Substitutions in a minibinder against a NACHT-associated protein

A tryptophan on a helix of the target lies between two helices of the starting binder, touched by side chains from both. Other aromatic residues, lysines and arginines make up much of the surrounding site. The target is the NACHT C-terminal Cysteine and Histidine-containing domain-containing protein of Picosynechococcus sp. PCC 7003, possibly just one domain of it.

Target sequence: MQTDTISQTLPARRRTAKRISERSLQPKSSREQALASQSLLKKLNKETNLDQRTRLVARLSAYVPDHPEIIPNLLTALRQARRKSTLKLAVDTLGQLIDLEQLPLVLPQVKHIYQTVTPNSPNRRYCYKLLWDWSKTLPYEAFQQAWSSC

Starting minibinder, 93 residues: MDERIERKVERIRRRIARLERRLEELLEEASSSSSSEKYRRNARQFLNDEDDFFDLAYDDDDDFDDFDFSEFFSSDFFELALKLMRYLKEDAA

A model of the two together, with the target as the first chain:
Amino acid sequence: MQTDTISQTLPARRRTAKRISERSLQPKSSREQALASQSLLKKLNKETNLDQRTRLVARLSAYVPDHPEIIPNLLTALRQARRKSTLKLAVDTLGQLIDLEQLPLVLPQVKHIYQTVTPNSPNRRYCYKLLWDWSKTLPYEAFQQAWSSC
Amino acid sequence: MDERIERKVERIRRRIARLERRLEELLEEASSSSSSEKYRRNARQFLNDEDDFFDLAYDDDDDFDDFDFSEFFSSDFFELALKLMRYLKEDAA
């Protein structure tokens, strides 16, 4: 009878790595941050292409992580993007961005997208990956409450 | 092309078979009087096997378009994983 229960707890591989973007290593002045974010917002206001909008809000999240356009555009990418690079960017950005405070607001929307996209689509697989990563890295009680409430 | 795809098919099929076997073991242990430690160990292994499967799918996503994995990305499969995580977290507290 085997009694080794420790080997299953080594999450050091890349599956525990939500890609830590280099934006957390940007010691920029307050003025440089304001100029960069205003430039991104101007571009976002004119951009209609889903893939480009996703790239813009991902970059914006490094400067203004609570900007009200970020999360809706990332969720739209999960639902509608056809490029896998765009889906990966949306998953990586949401995984870095959403904390315990925002989880109850965002997770139900990701769950709904996951449940309504085509079952064998990249959109479904990437939504599942995001949900899976959250279930492993965030406090269990917060994830379960947000997941069960929808 | 076919050669590389066939090797990836083989790896994916082996991972699926491991997941299905592990699930069967967990259901059997849940219905028996087996110890909670053995059940907990098998639950951790199941979650690790799933983690490895999704790492494969996420890293090699271009090759995944050729397969129908809808069962493994189903709500039922995810709900089972969450129940196991809940069990493991509650016992560890």

All structures here are computed, and each change in binding is a model's judgement of a predicted interface, with nothing measured. The tryptophan is target Trp132, and the binder reaches the site with its second and third helices and the loop between them. Each mutant is made from the running best, and substitutions always refer to the binder.

The predicted outcome of F73L/F77W/F78Y is a large loss of binding. In the starting binder, loop residue Phe73 rests against target Arg125 and Tyr128. On the third helix, Phe77 grazes target Tyr128, while Phe78 sits among target Tyr128, Leu131, Trp132, Phe143 and Trp147. An added hydroxyl may suit that greasy pocket poorly, but the mutant cannot be placed reliably and no single substitution can be blamed. The starting design stays.

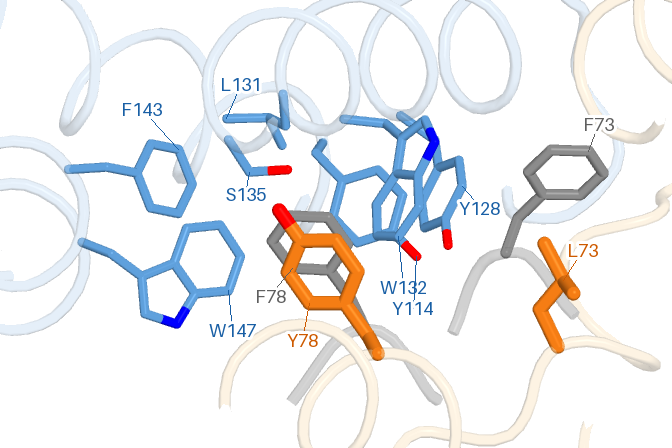
F78Y and F73L, old side chains in gray and new in orange, with target Tyr114, Tyr128, Leu131, Trp132, Ser135, Phe143 and Trp147 in blue. These views use one predicted model apiece and draw its polar contacts as dashes; the discussion ignores those that don't recur across predictions.

Under D61E, the interface is expected to become weaker. Asp61, in the binder's loop, lies against target Lys84 and Tyr126. Glutamate keeps the charge and adds a methylene, so length may matter here, although the model gives no dependable arrangement in which to check. Asp61 is retained.

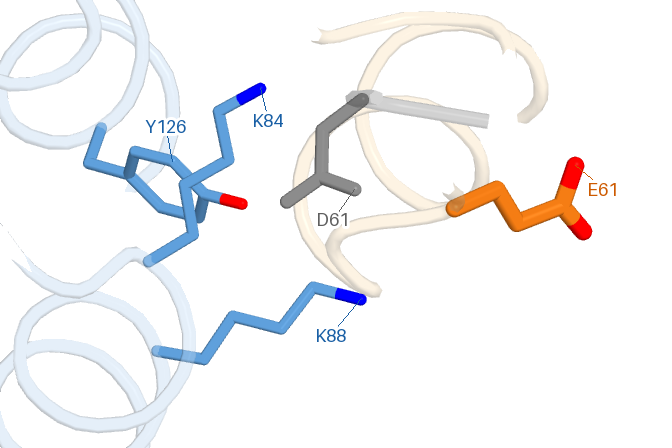
D61E near target Lys84, Lys88 and Tyr126, with the mutant laid onto the earlier design's pose.

With F67V, the binder is predicted to grip the target better. This loop position hydrogen-bonds through its backbone to target Asn120 with either side chain. Elsewhere, binder Phe69 meets target Arg125 and binder Ser75 bonds to target Gln115, while binder Asp51 and Asp61 lose some packing. Trading a ring for a small branched side chain may let the loop settle differently. This mutant becomes the running best.

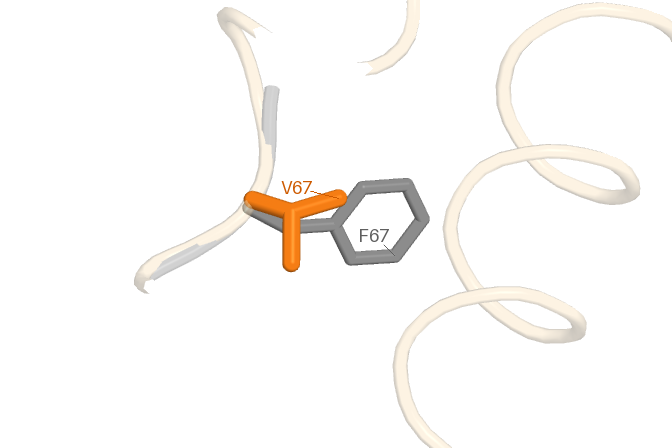
F67V, with no target residue close enough to be drawn.

E50K in the binder is likely on par with the running best in predicted binding. Glu50, on the second helix, hydrogen-bonds to target Tyr128 and leans on target Trp132. Lysine keeps the tryptophan contact but loses the bond. Binder Phe54 also comes off that tryptophan, and binder Tyr58 and Phe73 each lose a hydrogen bond, at no evident cost. The substitution is set aside.

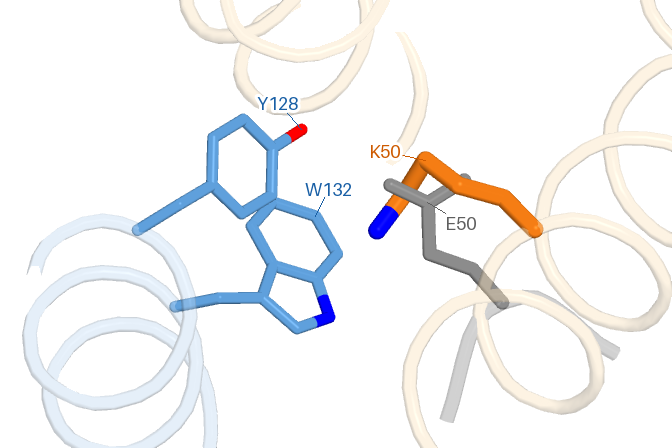
E50K beside target Tyr128 and Trp132.

S74W/A81V makes predicted binding weaker. Binder Ser74, at the end of the loop, bonds through its backbone to target Tyr114, and binder Ala81, on the third helix, sits against target Trp132. Both small residues grow, so crowding is plausible, but the mutant's placement is too uncertain to show it. Neither is kept.

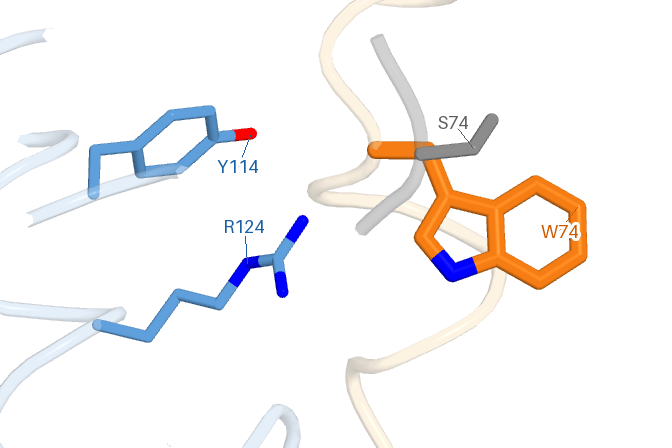
S74W near target Tyr114 and Arg124.

Our model suggests that F73L/S74Y greatly hinders recognition of the target. In the running best, both loop residues make backbone hydrogen bonds to target Tyr114, and Phe73 lies against target Arg124, Arg125 and Tyr128. Losing a flat ring and adding bulk next door could unsettle this stretch, though no trustworthy complex emerges to confirm it. The running best is unchanged.

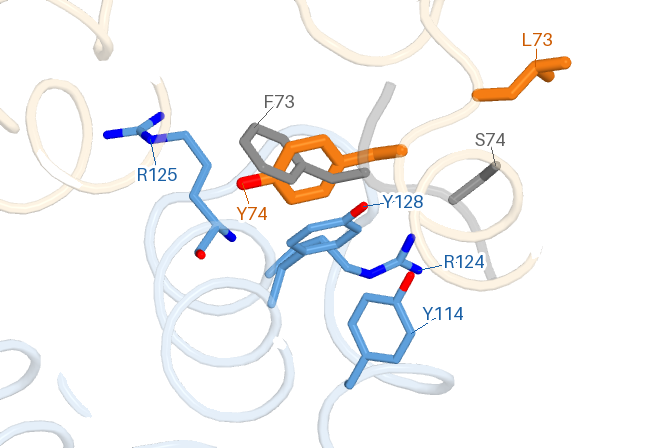
F73L and S74Y laid onto the earlier design's pose, with target Tyr114, Arg124, Arg125 and Tyr128.

The computed outcome of Y58F/S75E/F77N is a gain in binding. On the second helix, binder Tyr58 hydrogen-bonds to target Asp92 and the backbone of target Lys88. Phenylalanine gives up those bonds and lies against target Arg125, Tyr126 and Lys129. On the third helix, Glu75 keeps serine's bonds to target Tyr114 and Gln115, and its longer chain adds packing against target Tyr114 and Trp147. Binder Asn77 turns a glancing contact with target Tyr128 into a hydrogen bond.

Together these seem to outweigh the loss of salt bridges from binder Asp55 and Asp65, but the credit cannot be divided. All three substitutions are carried forward.

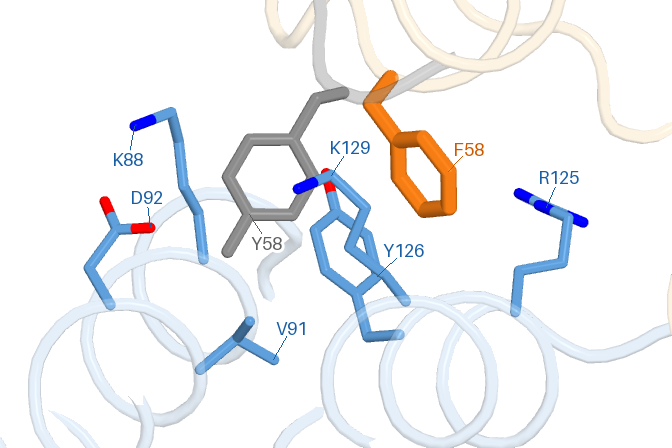
Y58F among target Lys88, Val91, Asp92, Arg125, Tyr126 and Lys129.

Under F73L/E79K, the modelled interface becomes weaker. Leucine keeps the loop's contacts with target Tyr114, Arg125 and Tyr128. On the third helix, Glu79 hydrogen-bonds to target Trp147, whereas lysine, which cannot accept a bond from the indole NH, only brushes it. That is a plausible cost, but the leucine may also contribute, since every mutant containing it fares worse. Both are dropped.

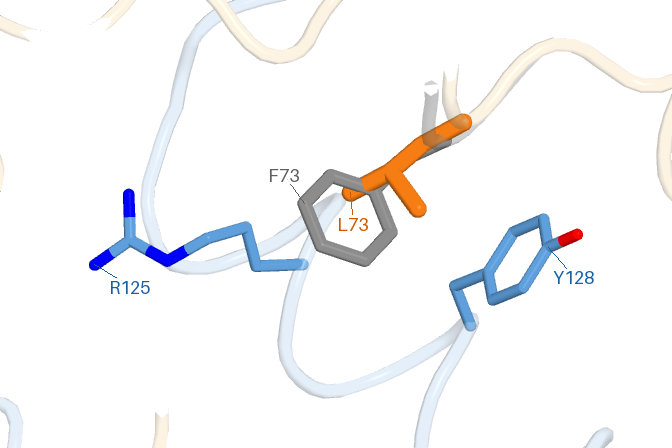
F73L against target Arg125 and Tyr128.

With M85Q, the binder is expected to grip the target about the same. Met85, on the third helix, touches target Trp132 and Tyr140. Glutamine stays on the tryptophan and exchanges the tyrosine contact for a hydrogen bond to target Ser135, apparently an even trade. Methionine stays.

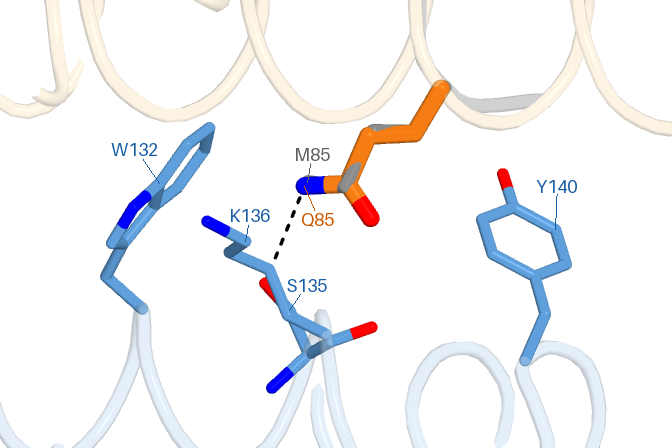
M85Q with target Trp132, Ser135, Lys136 and Tyr140.

L47M/D60S/R86Q in the binder is predicted to be on par with the running best. Met47 on the second helix takes over leucine's contact with target Trp132, and Gln86 on the third takes over arginine's with target Tyr140. Loop position 60 goes from no lasting contact to skimming target Lys84. Binder Met85 gains a contact with target Ser135, while binder Glu50 and Asn77 lose their bonds to target Tyr128. The set is not adopted.

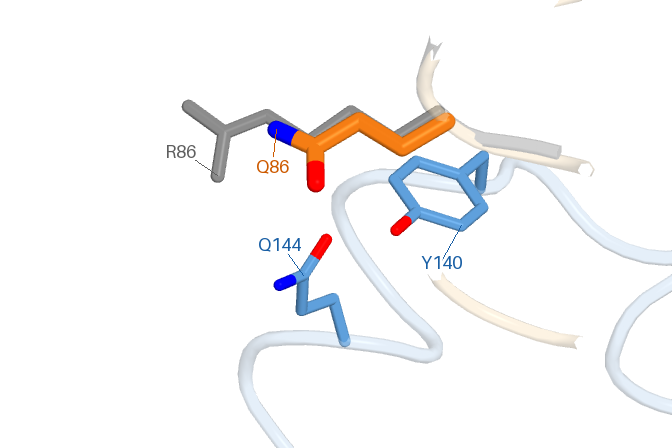
R86Q near target Tyr140 and Gln144.

E75Q/E79D makes computed binding no different. Early in the third helix, Gln75 reproduces glutamate's contacts with target Tyr114, Gln115 and Trp147, and the shorter Asp79 still hydrogen-bonds to target Trp147. This suggests that neither the charge at 75 nor the exact length at 79 is critical. Both glutamates remain.

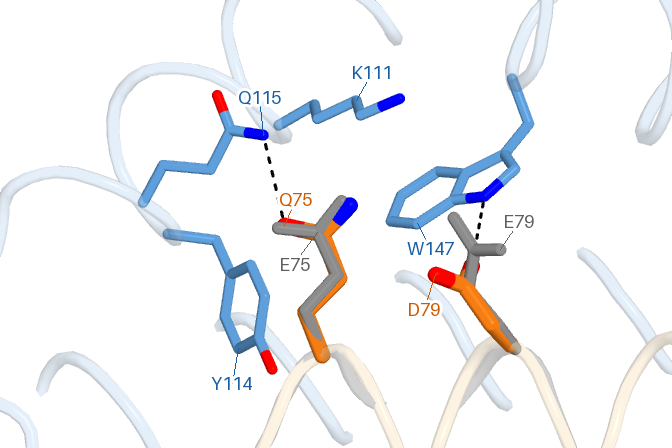
E75Q and E79D with target Lys111, Tyr114, Gln115 and Trp147.

Our model suggests that K89M does not appreciably affect recognition of the target. Near the end of the third helix, lysine and methionine both lie against target Tyr140, a contact that seems not to need the positive charge. The substitution is not taken up.

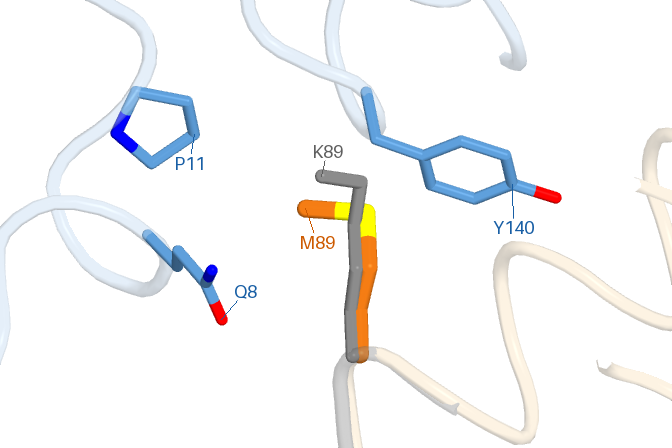
K89M with target Gln8, Pro11 and Tyr140, the old binder laid onto the new pose.

The predicted outcome of E50K, now made on the binder carrying Y58F/S75E/F77N, is a gain in binding. Here binder Lys50 preserves both the hydrogen bond to target Tyr128 and the contact with target Trp132, and it also rests against the tyrosine. A long chain ending in a positive charge is well suited to aromatic rings. The same substitution is neutral in the earlier background, so its value appears to depend on its surroundings, perhaps on binder position 77, which shares that tyrosine. Lys50 enters the running best.

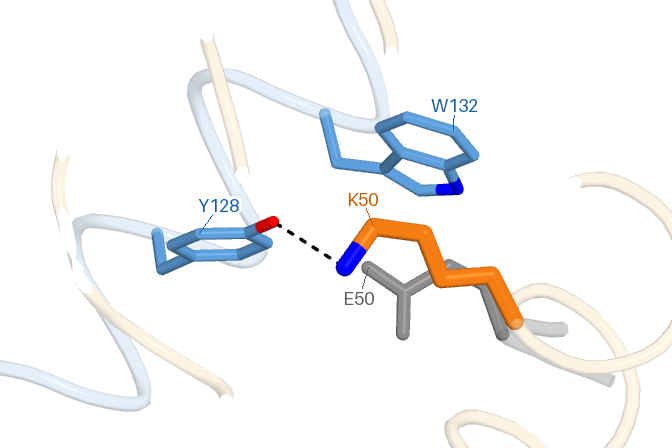
E50K with target Tyr128 and Trp132.

Under L47M/K89Q, the interface is predicted to become stronger. In the running best, binder Leu47 now only just reaches target Trp132, and the longer, more flexible methionine makes fuller contact. Binder Gln89 stays on target Tyr140 as lysine does. Elsewhere, binder Met85 gains target Ser135, binder Leu82 loses a backbone bond to target Tyr140, and binder Asp51 comes near the like charge of target Asp133. Better cover of the tryptophan may explain the gain, but L47M is also part of an earlier neutral mutant and neither substitution is tested alone. Both are carried forward.

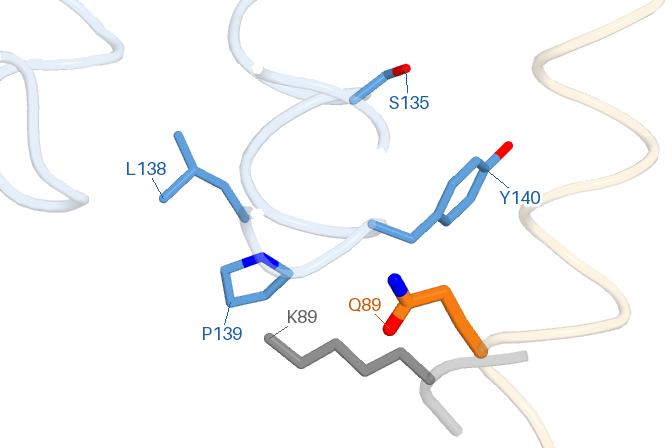
K89Q with target Ser135, Leu138, Pro139 and Tyr140, the old binder laid onto the new pose.

With D91T, the modelled grip on the target is about the same. Binder position 91, late in the third helix, has no persistent target contact with either residue. Farther off, binder Asp51 is no longer close to target Asp133, while the salt bridge from binder Asp65 to target Lys84 and the contact of binder Ser70 with target Asn120 lapse. The aspartate at 91 stays.

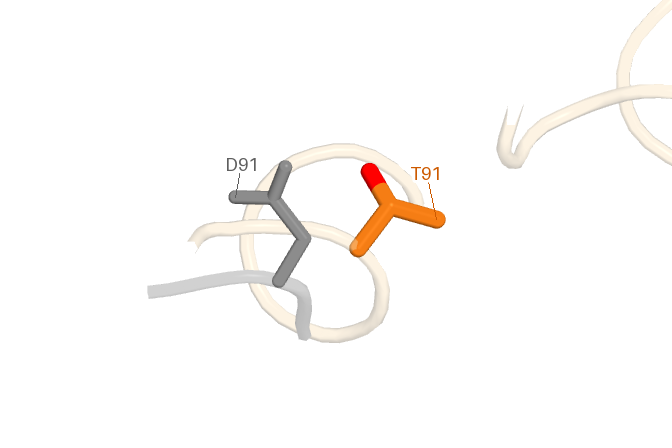
D91T, the old binder laid onto the new pose, with no target residue near enough to draw.

E90G in the binder is expected to bind on par with the running best. Neither residue holds a contact with the target. Glycine often weakens a helix, but this close to the end of the chain it may matter little. Binder Glu90 is retained.

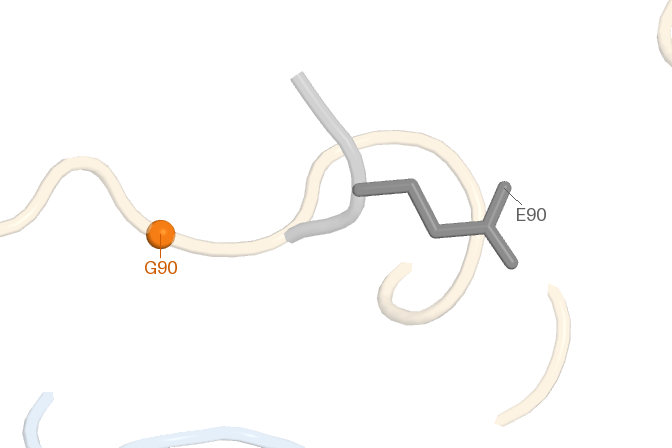
E90G, the old binder laid onto the new pose, with no target residue within drawing range.

F72I/F78Y/L82K makes predicted binding much weaker. Loop position 72 only skims target Tyr128 before and after. On the third helix, Tyr78 hydrogen-bonds to target Ser135 and the backbone of target Leu131, but loses phenylalanine's contact with target Trp132. Binder Lys82 stays against target Phe143 and Trp147 and adds a bond to target Gln144. The binder shifts, and its loop loses contacts with target Lys84 and Asn120. The new bonds probably fail to repay the cost of putting polar groups in a hydrophobic patch, though the substitutions are not separated. The mutant is discarded.

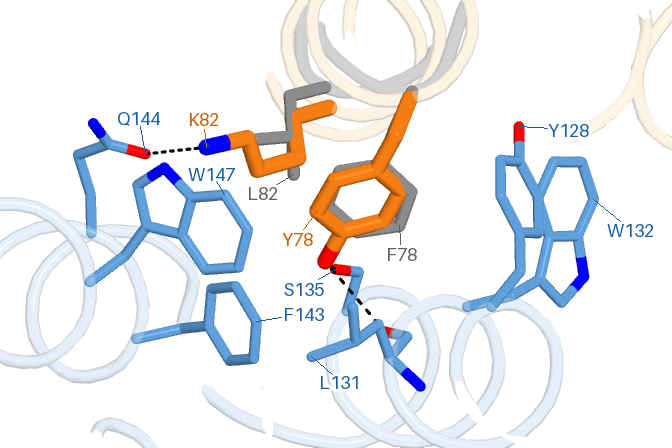
F78Y and L82K among target Tyr128, Leu131, Trp132, Ser135, Phe143, Gln144 and Trp147.

The best design overall carries L47M/E50K/Y58F/F67V/S75E/F77N/K89Q. It is predicted to bind far better than the starting design, and its interface is modelled with confidence.

Final sequence: MDERIERKVERIRRRIARLERRLEELLEEASSSSSSEKYRRNARQFMNDKDDFFDLAFDDDDDFDDVDFSEFFSEDNFELALKLMRYLQEDAA

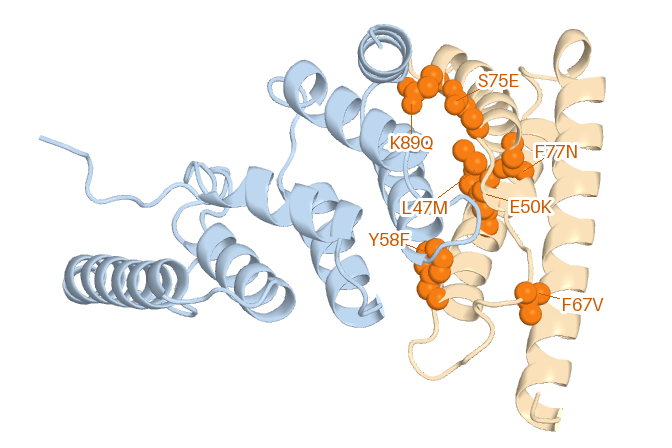
The whole final complex, target in pale blue and binder in pale orange, with side chains that differ from the start as orange spheres.

The predictions favor a binder that covers the target's aromatic residues with closely fitting, largely nonpolar surfaces. Binder Met47, Lys50, Phe54, Phe78, Ala81 and Met85 surround target Trp132, while binder Asp51 hydrogen-bonds to it and pairs with target Lys136. Binder Phe78 and Leu82 cover target Phe143 and Trp147, and binder Phe58 and Phe73 lie along target Arg125.

Around this core, the favored combination has a long polar side chain at binder position 75, a hydrogen-bond acceptor at 79 for target Trp147, and asparagine at 77 with lysine at 50 for target Tyr128. In the loop, the predictions prefer valine to phenylalanine at 67 and aspartate to glutamate at 61, with backbone bonds to target Tyr114 and Asn120 maintained. Binder positions 85, 86 and 89 to 91 tolerate the replacements tried.

The changes to avoid, each seen only alongside other substitutions, are leucine at binder position 73, large rings at 74, a bulkier residue at 81, lysine at 79, and polar or charged groups at 78 and 82, even where they add hydrogen bonds.